# Nanobody changes at the phenylalanine patch of MreB

A phenylalanine on a helix near the N terminus stands out in this site on the rod shape-determining protein MreB from Halopseudomonas. The binder is a nanobody. All structures and binding effects here are computed, and none is measured.

Target sequence: MLKSFFEEKLYVRVGVNQFEIDNLSTGKSTIVTAADPFTTRRLLVGEFSSAESQLRDGIRRAQKPGLFRRSPAVVIHPLDMIEDGLCQVESRLFMELAAGAGAHRFVLWTGSRLSPRQALEKLDQV

Starting nanobody: QVQLQESGGGLVQAGGSLRLSCAASGNTLSTYIVGWYRQAPGKEREFVAAINPLDSTAYADSVKGRFTISRDNAKNTVYLQMNSLKPEDTAVYYCASGLNLYWGQGTQVTVSS

Co-folded model of the target and the binder:
Amino acid sequence: MLKSFFEEKLYVRVGVNQFEIDNLSTGKSTIVTAADPFTTRRLLVGEFSSAESQLRDGIRRAQKPGLFRRSPAVVIHPLDMIEDGLCQVESRLFMELAAGAGAHRFVLWTGSRLSPRQALEKLDQV
Amino acid sequence: QVQLQESGGGLVQAGGSLRLSCAASGNTLSTYIVGWYRQAPGKEREFVAAINPLDSTAYADSVKGRFTISRDNAKNTVYLQMNSLKPEDTAVYYCASGLNLYWGQGTQVTVSS
């Protein structure tokens, strides 16, 4: 379907109080340094509302400008505080974060940093 | 700075063939959606064909079976093979990339009866 063919696709890496957002469709990159911190001592995303709001704004900045912005597909990839993998609560948290920030579909990734092609492949498999 | 340059347009008789090329500098076309669009005089620009980084393709109904989009990554170039051309295919053809963020200047295709 032509609409899904032109879907805007983003690769979001989550660090300590930071999002790195690569627009896989345009090649633009955006970095959000959280003015309202979201990382706590125990959780990479502890202050969920802060993270959600700032990621939403970051995604809007990373998307192609235009009169009508469609919800993107997102790979969300936590890079910190993931020793021994994510527990179920953390996994749910990152998926809810992607959805709340505006993604209409999303993939949680916890492995090695993806190339742009690899990130696109992850989105194509959901 | 991303720059796209179309080539391969010209005058051809109905039933003939042309191959358009879209060469890029400043980005790698294999990592983005690349599309072909066309605009005839007095009409709005319309979608023709597109290819994504995973080699999936899409075509307008009016060109399916006659036009083929392809990519040569070594040359950073996308092609539009146009077969069985009709007078209604007459238009300026444009290449676009990055979800239509970057556009070429266009190449004229004229199909005579």
């Amino acid at each position: 379907m032509l609409k899904s063919f032109f879907e805007e696709k983003l690769y979001v890496r989550v660090g300590v109080n930071q999002f790195e957002i690569d627009n896989l469709s345009t090649g633009k990159s955006t970095i959000v340094t959280a003015a309202d911190p979201f990382t706590t001592r125990r959780l990479l995303v502890g202050e969920f509302s802060s993270a959600e709001s700032q990621l939403r704004d970051g995604i809007r900045r990373a998307q192609k400008p235009g009169l009508f912005r469609r919800s993107p597909a997102v790979v969300i990839h936590p890079l910190d505080m993931i020793e021994d993998g994510l527990c179920q609560v953390e996994s749910r948290l990152f998926m809810e974060l992607a959805a709340g920030a505006g993604a209409h579909r999303f993939v949680l990734w916890t492995g090695s940093r993806l190339s742009p092609r690899q990130a696109l492949e992850k989105l194509d498999q959901v | 700075q991303v720059q796209l340059q179309e080539s391969g347009g010209g005058l051809v008789q109905a039933g003939g063939s042309l191959r358009l090329s879209c060469a890029a500098s400043g980005n790698t076309l294999s990592t983005y959606i690349v599309g072909w669009y066309r605009q005839a005089p007095g009409k709005e620009r319309e979608f023709v064909a597109a290819i994504n980084p995973l080699d999936s393709t899409a075509y307008a109904d009016s060109v399916k079976g006659r036009f083929t989009i392809s990519r040569d990554n070594a040359k950073n170039t996308v092609y539009l093979q146009m077969n069985s051309l009709k007078p209604e295919d007459t238009a300026v053809y444009y290449c676009a990339s990055g979800l239509n963020l970057y556009w070429g200047q266009g190449t004229q295709v004229t199909v005579s009866s």

That phenylalanine is target F5, which meets binder I33, A50, N52 and A58. Its neighbour F6 meets binder I33, F47, A50 and L99. Binder Y32, L99 and L101 lie along target S25 to G27, while binder P53 and L54 rest on the helix carrying target R117. Each change is made to the working design, the best so far, initially the starting nanobody.

## I33P

Grafting I33P onto the working design loosens its predicted grip. The isoleucine in CDR1 lies against target F5 and F6, whereas the proline design cannot be placed reliably. Proline may both reduce that hydrophobic contact and distort the backbone.

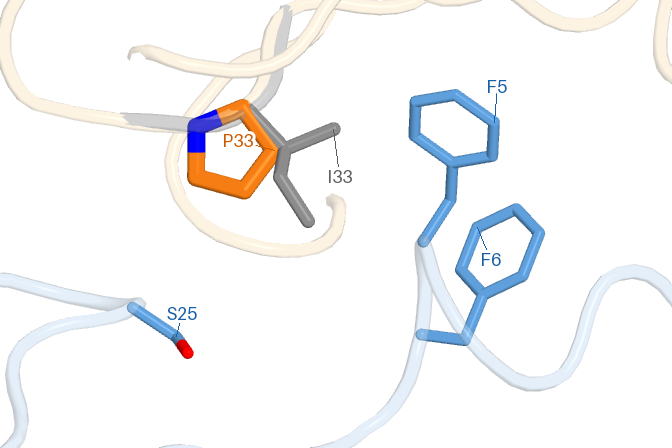
I33P, with the old side chain in gray, the new one in orange and target F5, F6 and S25 in blue. Only one of the repeated predictions is pictured each time, with dashes for its possible hydrogen bonds; only those that persist from model to model count as bonds in the text.

## N52T

With N52T, predicted binding worsens sharply. The asparagine in CDR2 touches target F5, and no dependable binding geometry emerges with threonine. The contacts do not explain so large a loss.

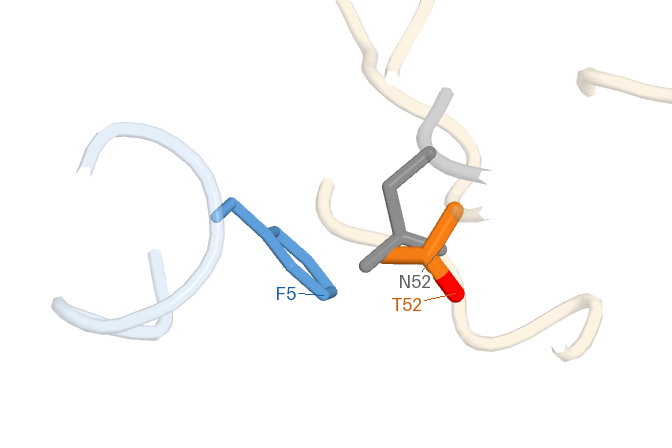
N52T beside target F5.

## Y32L

Set against the working design, the Y32L design is predicted to bind tighter. Tyrosine spreads over target S25, T26 and G27, while leucine touches only T26. Elsewhere, binder T31 gains contact with target P116, binder Y102 gains a hydrogen bond to the target T26 backbone, and binder L54 leaves target R117.

The smaller side chain may let its neighbours settle more favorably against the target. Y32L is carried forward.

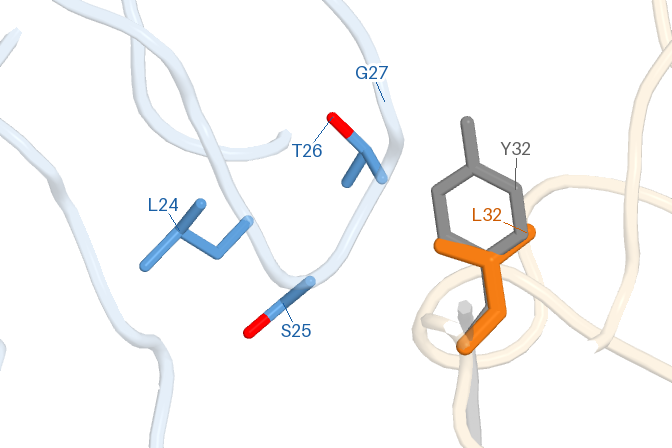
Y32L with target L24, S25, T26 and G27.

## L101W

What L101W does to predicted binding is lower it. The leucine in CDR3 rests on target T26 and K64, and tryptophan keeps both while reaching target K28 and P65. The wider reach brings no benefit, perhaps because the rigid ring is harder to accommodate.

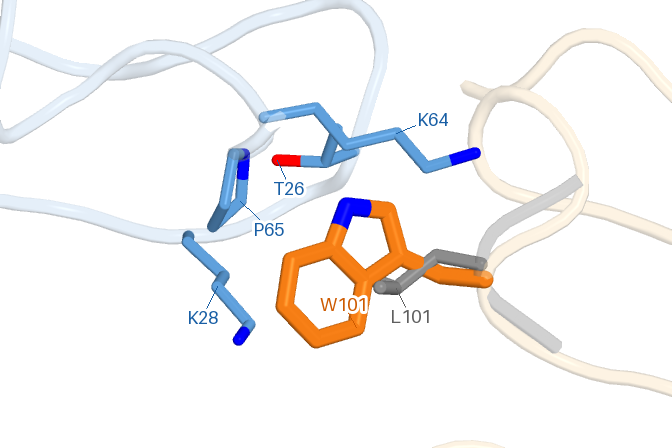
L101W among target T26, K28, K64 and P65.

## I33D

Predicted affinity after I33D stands far below that of the working design. Isoleucine covers target F5 and F6, but the aspartate design has no trustworthy placement. Burying a negative charge against these rings probably strips it of water without supplying a polar partner.

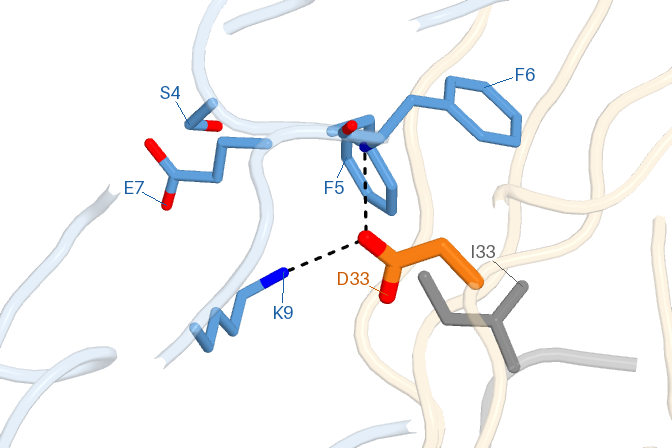
I33D near target S4, F5, F6, E7 and K9.

## N100Y

Putting N100Y into the working design greatly weakens its modelled hold. Asparagine only grazes target K64, and tyrosine does no more than brush target F6 and K64, although binder L54 gains contact with target E121. These small differences leave the loss unexplained.

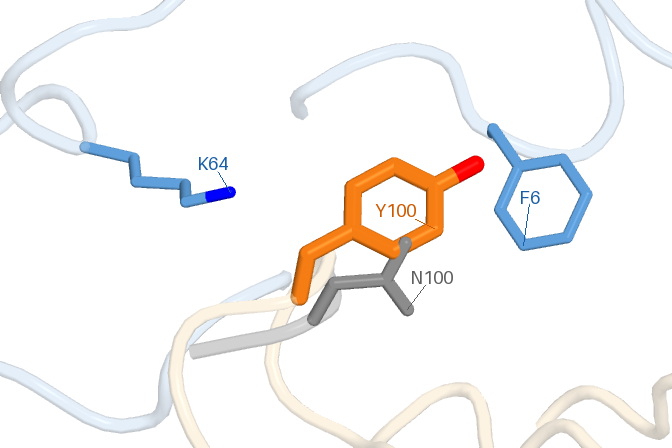
N100Y near target F6 and K64.

## L99P

The consequence of L99P is much worse computed binding. This CDR3 leucine nestles against target F6, E8 and S25, and its backbone hydrogen-bonds to target K64. The proline design yields no convincing complex, possibly because the ring sacrifices reach and bends the loop.

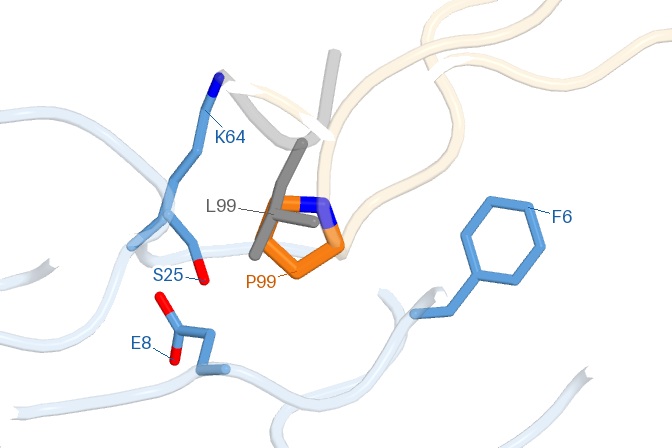
L99P with target F6, E8, S25 and K64.

## L99F

Compared with the working design, the L99F design is expected to bind far more weakly. Phenylalanine retains leucine's contacts, adds packing against target E7 and K64, and forms a backbone hydrogen bond with target S25. Binder L54 and L101 also gain contacts, but binder A50 loses target F6. The ring may shift the fit around F6, though the contacts alone do not account for the drop.

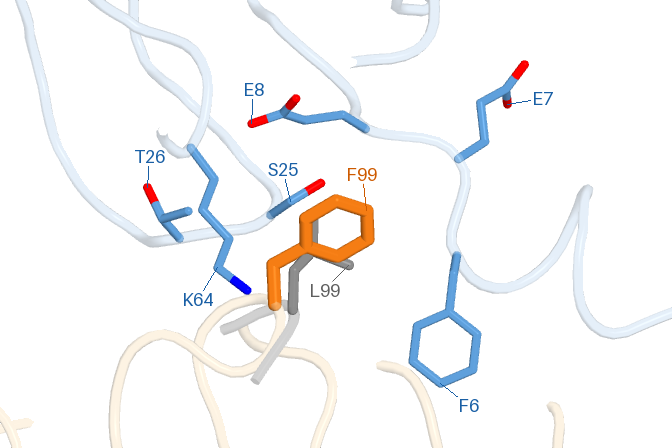
L99F among target F6, E7, E8, S25, T26 and K64.

## L99G

With L99G, predicted binding goes down steeply. Glycine removes the side chain that sits between target F6, E8 and S25, and the design's position becomes uncertain. Together with proline and phenylalanine, this suggests that leucine's particular size and shape matter.

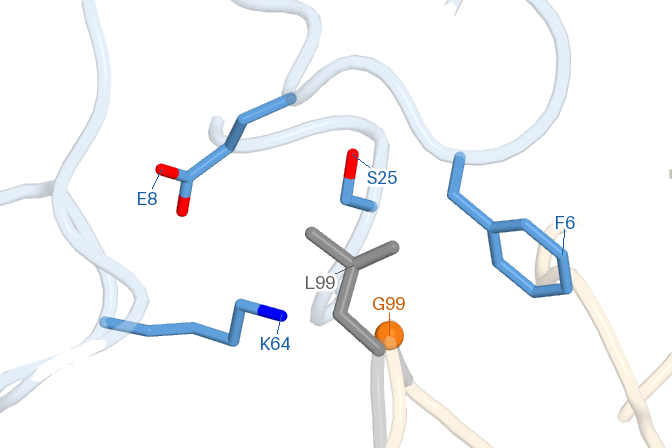
L99G beside target F6, E8, S25 and K64.

## I33W

Computed affinity after I33W lies far below the working design's. Tryptophan touches target F5 and F6 as isoleucine does, but binder A50 loses target F6. Hydrophobicity alone appears insufficient, and the large ring may crowd the patch.

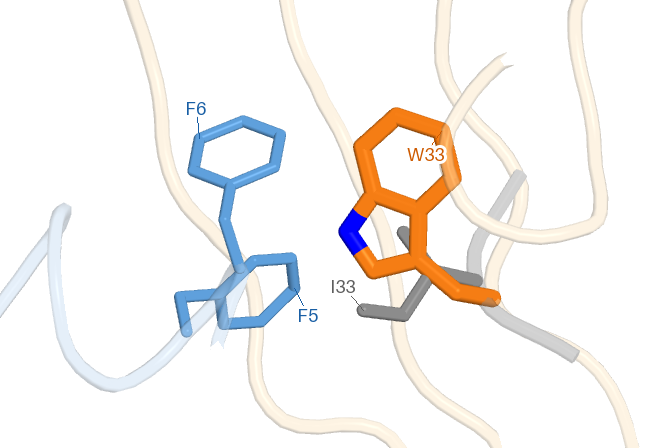
I33W against target F5 and F6.

## Y102R

Grafting Y102R onto the working design greatly loosens its predicted grip. Tyrosine hydrogen-bonds to the backbone of target T26, and the arginine design finds no reliable orientation. Losing that bond, or bringing a positive charge near target K28, could be responsible.

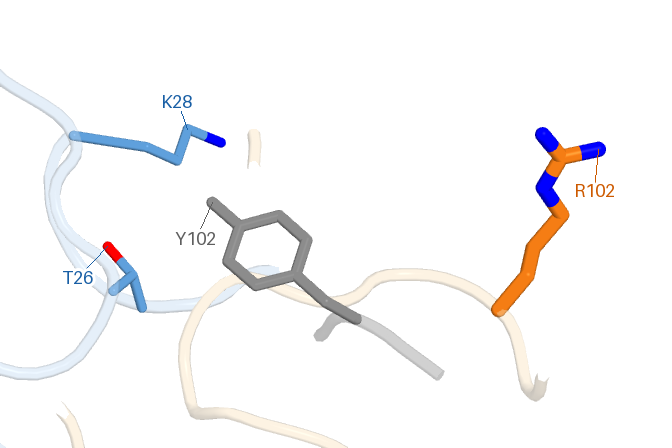
Y102R laid onto the earlier design's pose, with target T26 and K28.

## G98L

For G98L, modelled binding worsens severely. Glycine just skims target S25 and T26, and with leucine the complex cannot be modelled with confidence. There may be no room for a side chain, or CDR3 may need glycine's backbone freedom.

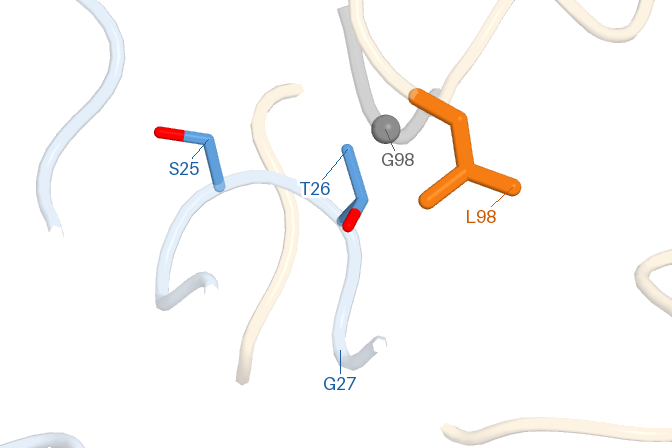
G98L next to target S25, T26 and G27.

## P53K

The P53K design is predicted to bind much more weakly than the working design. Proline leans on target L120 while its backbone hydrogen-bonds to target R117, and the lysine design has no credible placement. Lysine probably loosens CDR2 and may be repelled by target R117, despite acidic residues nearby.

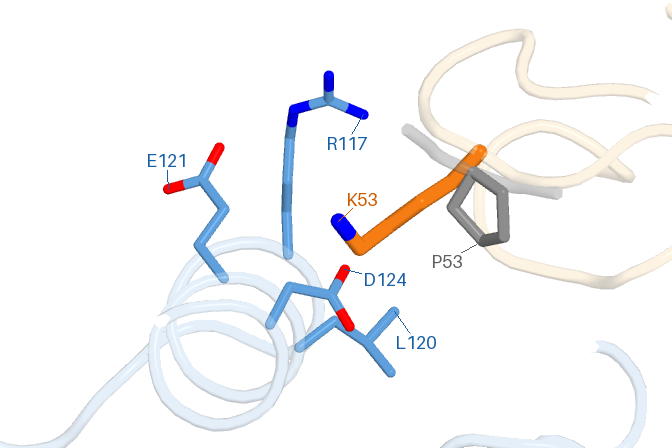
P53K with target R117, L120, E121 and D124.

## I33T

With I33T, predicted binding stays about where it is. Threonine keeps the contact with target F5 but gives up F6. It branches at the beta carbon as isoleucine does, which may explain why it is tolerated where proline, aspartate and tryptophan are not. The working design keeps I33.

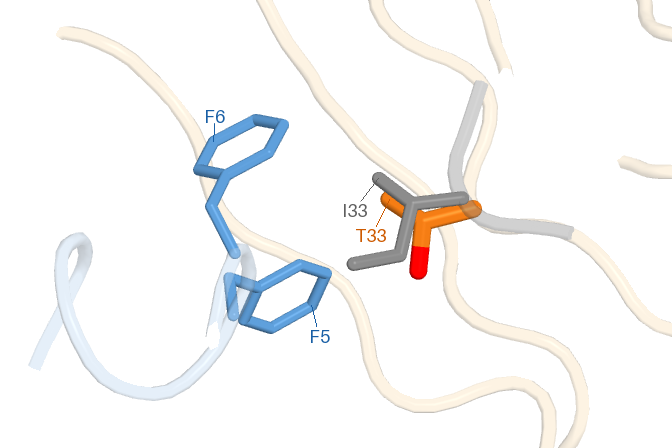
I33T beside target F5 and F6.

## N52T with L32 in place

Predicted affinity after N52T now stands above that of the working design. Threonine touches target F5 as asparagine does, while binder F47 and A50 lose target F6, so the contacts offer no clear reason for the gain.

The same change fares badly in the starting nanobody, which differs only at position 32. Its effect therefore seems to depend on how the rest of the binder sits. N52T is carried forward alongside Y32L.

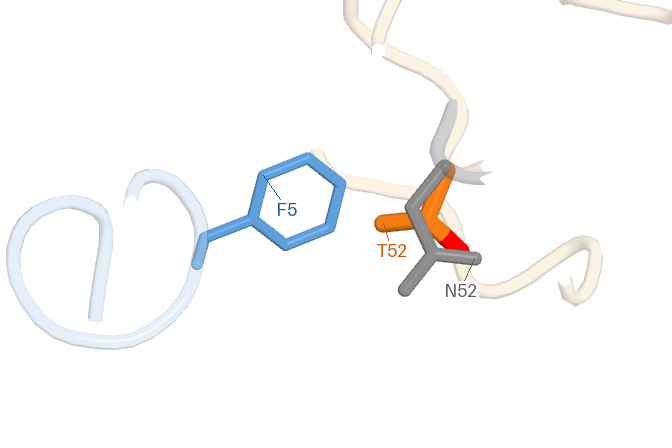
N52T against target F5.

## N100P

Adding N100P to the working design greatly weakens its computed hold. Proline, like asparagine, only brushes target K64, but the hydrogen bond from the binder L99 backbone to K64 disappears. Since tyrosine is also poor here, asparagine may matter more for loop shape than for direct contact.

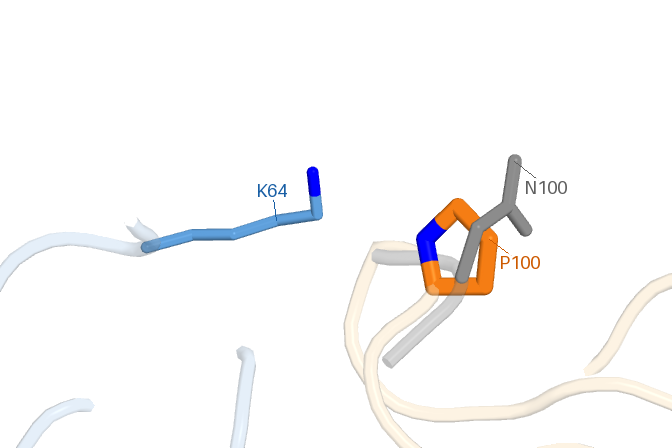
N100P near target K64.

## L101W with L32 and T52 in place

The consequence of L101W in this setting is far worse predicted binding. Tryptophan again extends leucine's contacts with target T26 and K64 to include target K28 and P65. In both backgrounds, the smaller residue appears to fit better despite touching less.

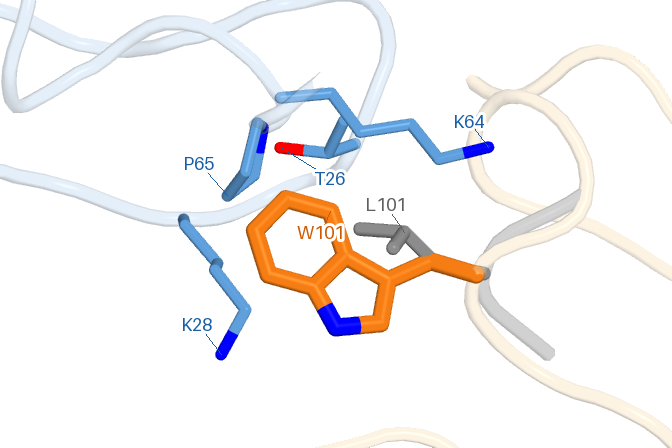
L101W with target T26, K28, K64 and P65.

## Y32L and N52T together

The best design overall carries Y32L and N52T. It is predicted to bind far better than the starting nanobody, with moderate confidence in the modelled interface.

Final nanobody: QVQLQESGGGLVQAGGSLRLSCAASGNTLSTLIVGWYRQAPGKEREFVAAITPLDSTAYADSVKGRFTISRDNAKNTVYLQMNSLKPEDTAVYYCASGLNLYWGQGTQVTVSS

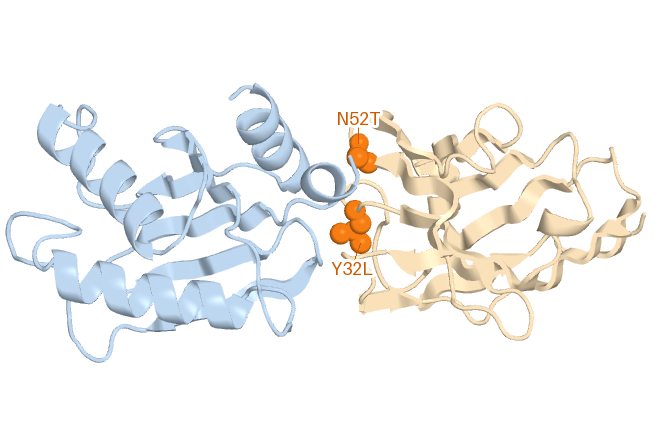
The whole final complex, with the target in pale blue, the binder in pale orange and the Y32L and N52T side chains as orange spheres.

## What this target wants from a binder

The predictions favor compact side chains around target F5 and F6. That means a beta-branched isoleucine or threonine at binder position 33, leucine at 99, and threonine at 52 provided that 32 is leucine. Binder A50 and A58, neither of them varied, complete the contact with target F5.

Along target S25 and T26, they favor leucine at binder positions 32 and 101, glycine at 98 and a hydrogen-bonding tyrosine at 102. They also favor keeping binder P53 and N100, along with the backbone hydrogen bonds from binder P53 to target R117 and from binder L99 to target K64.

The changes to avoid, by these predictions, are larger aromatic residues at binder positions 33 and 99 to 101, charges like those tried at 33, 53 and 102, and new prolines at 33, 99 and 100. Added contacts alone are a poor guide, and a change rejected in one background can be worth retesting in another.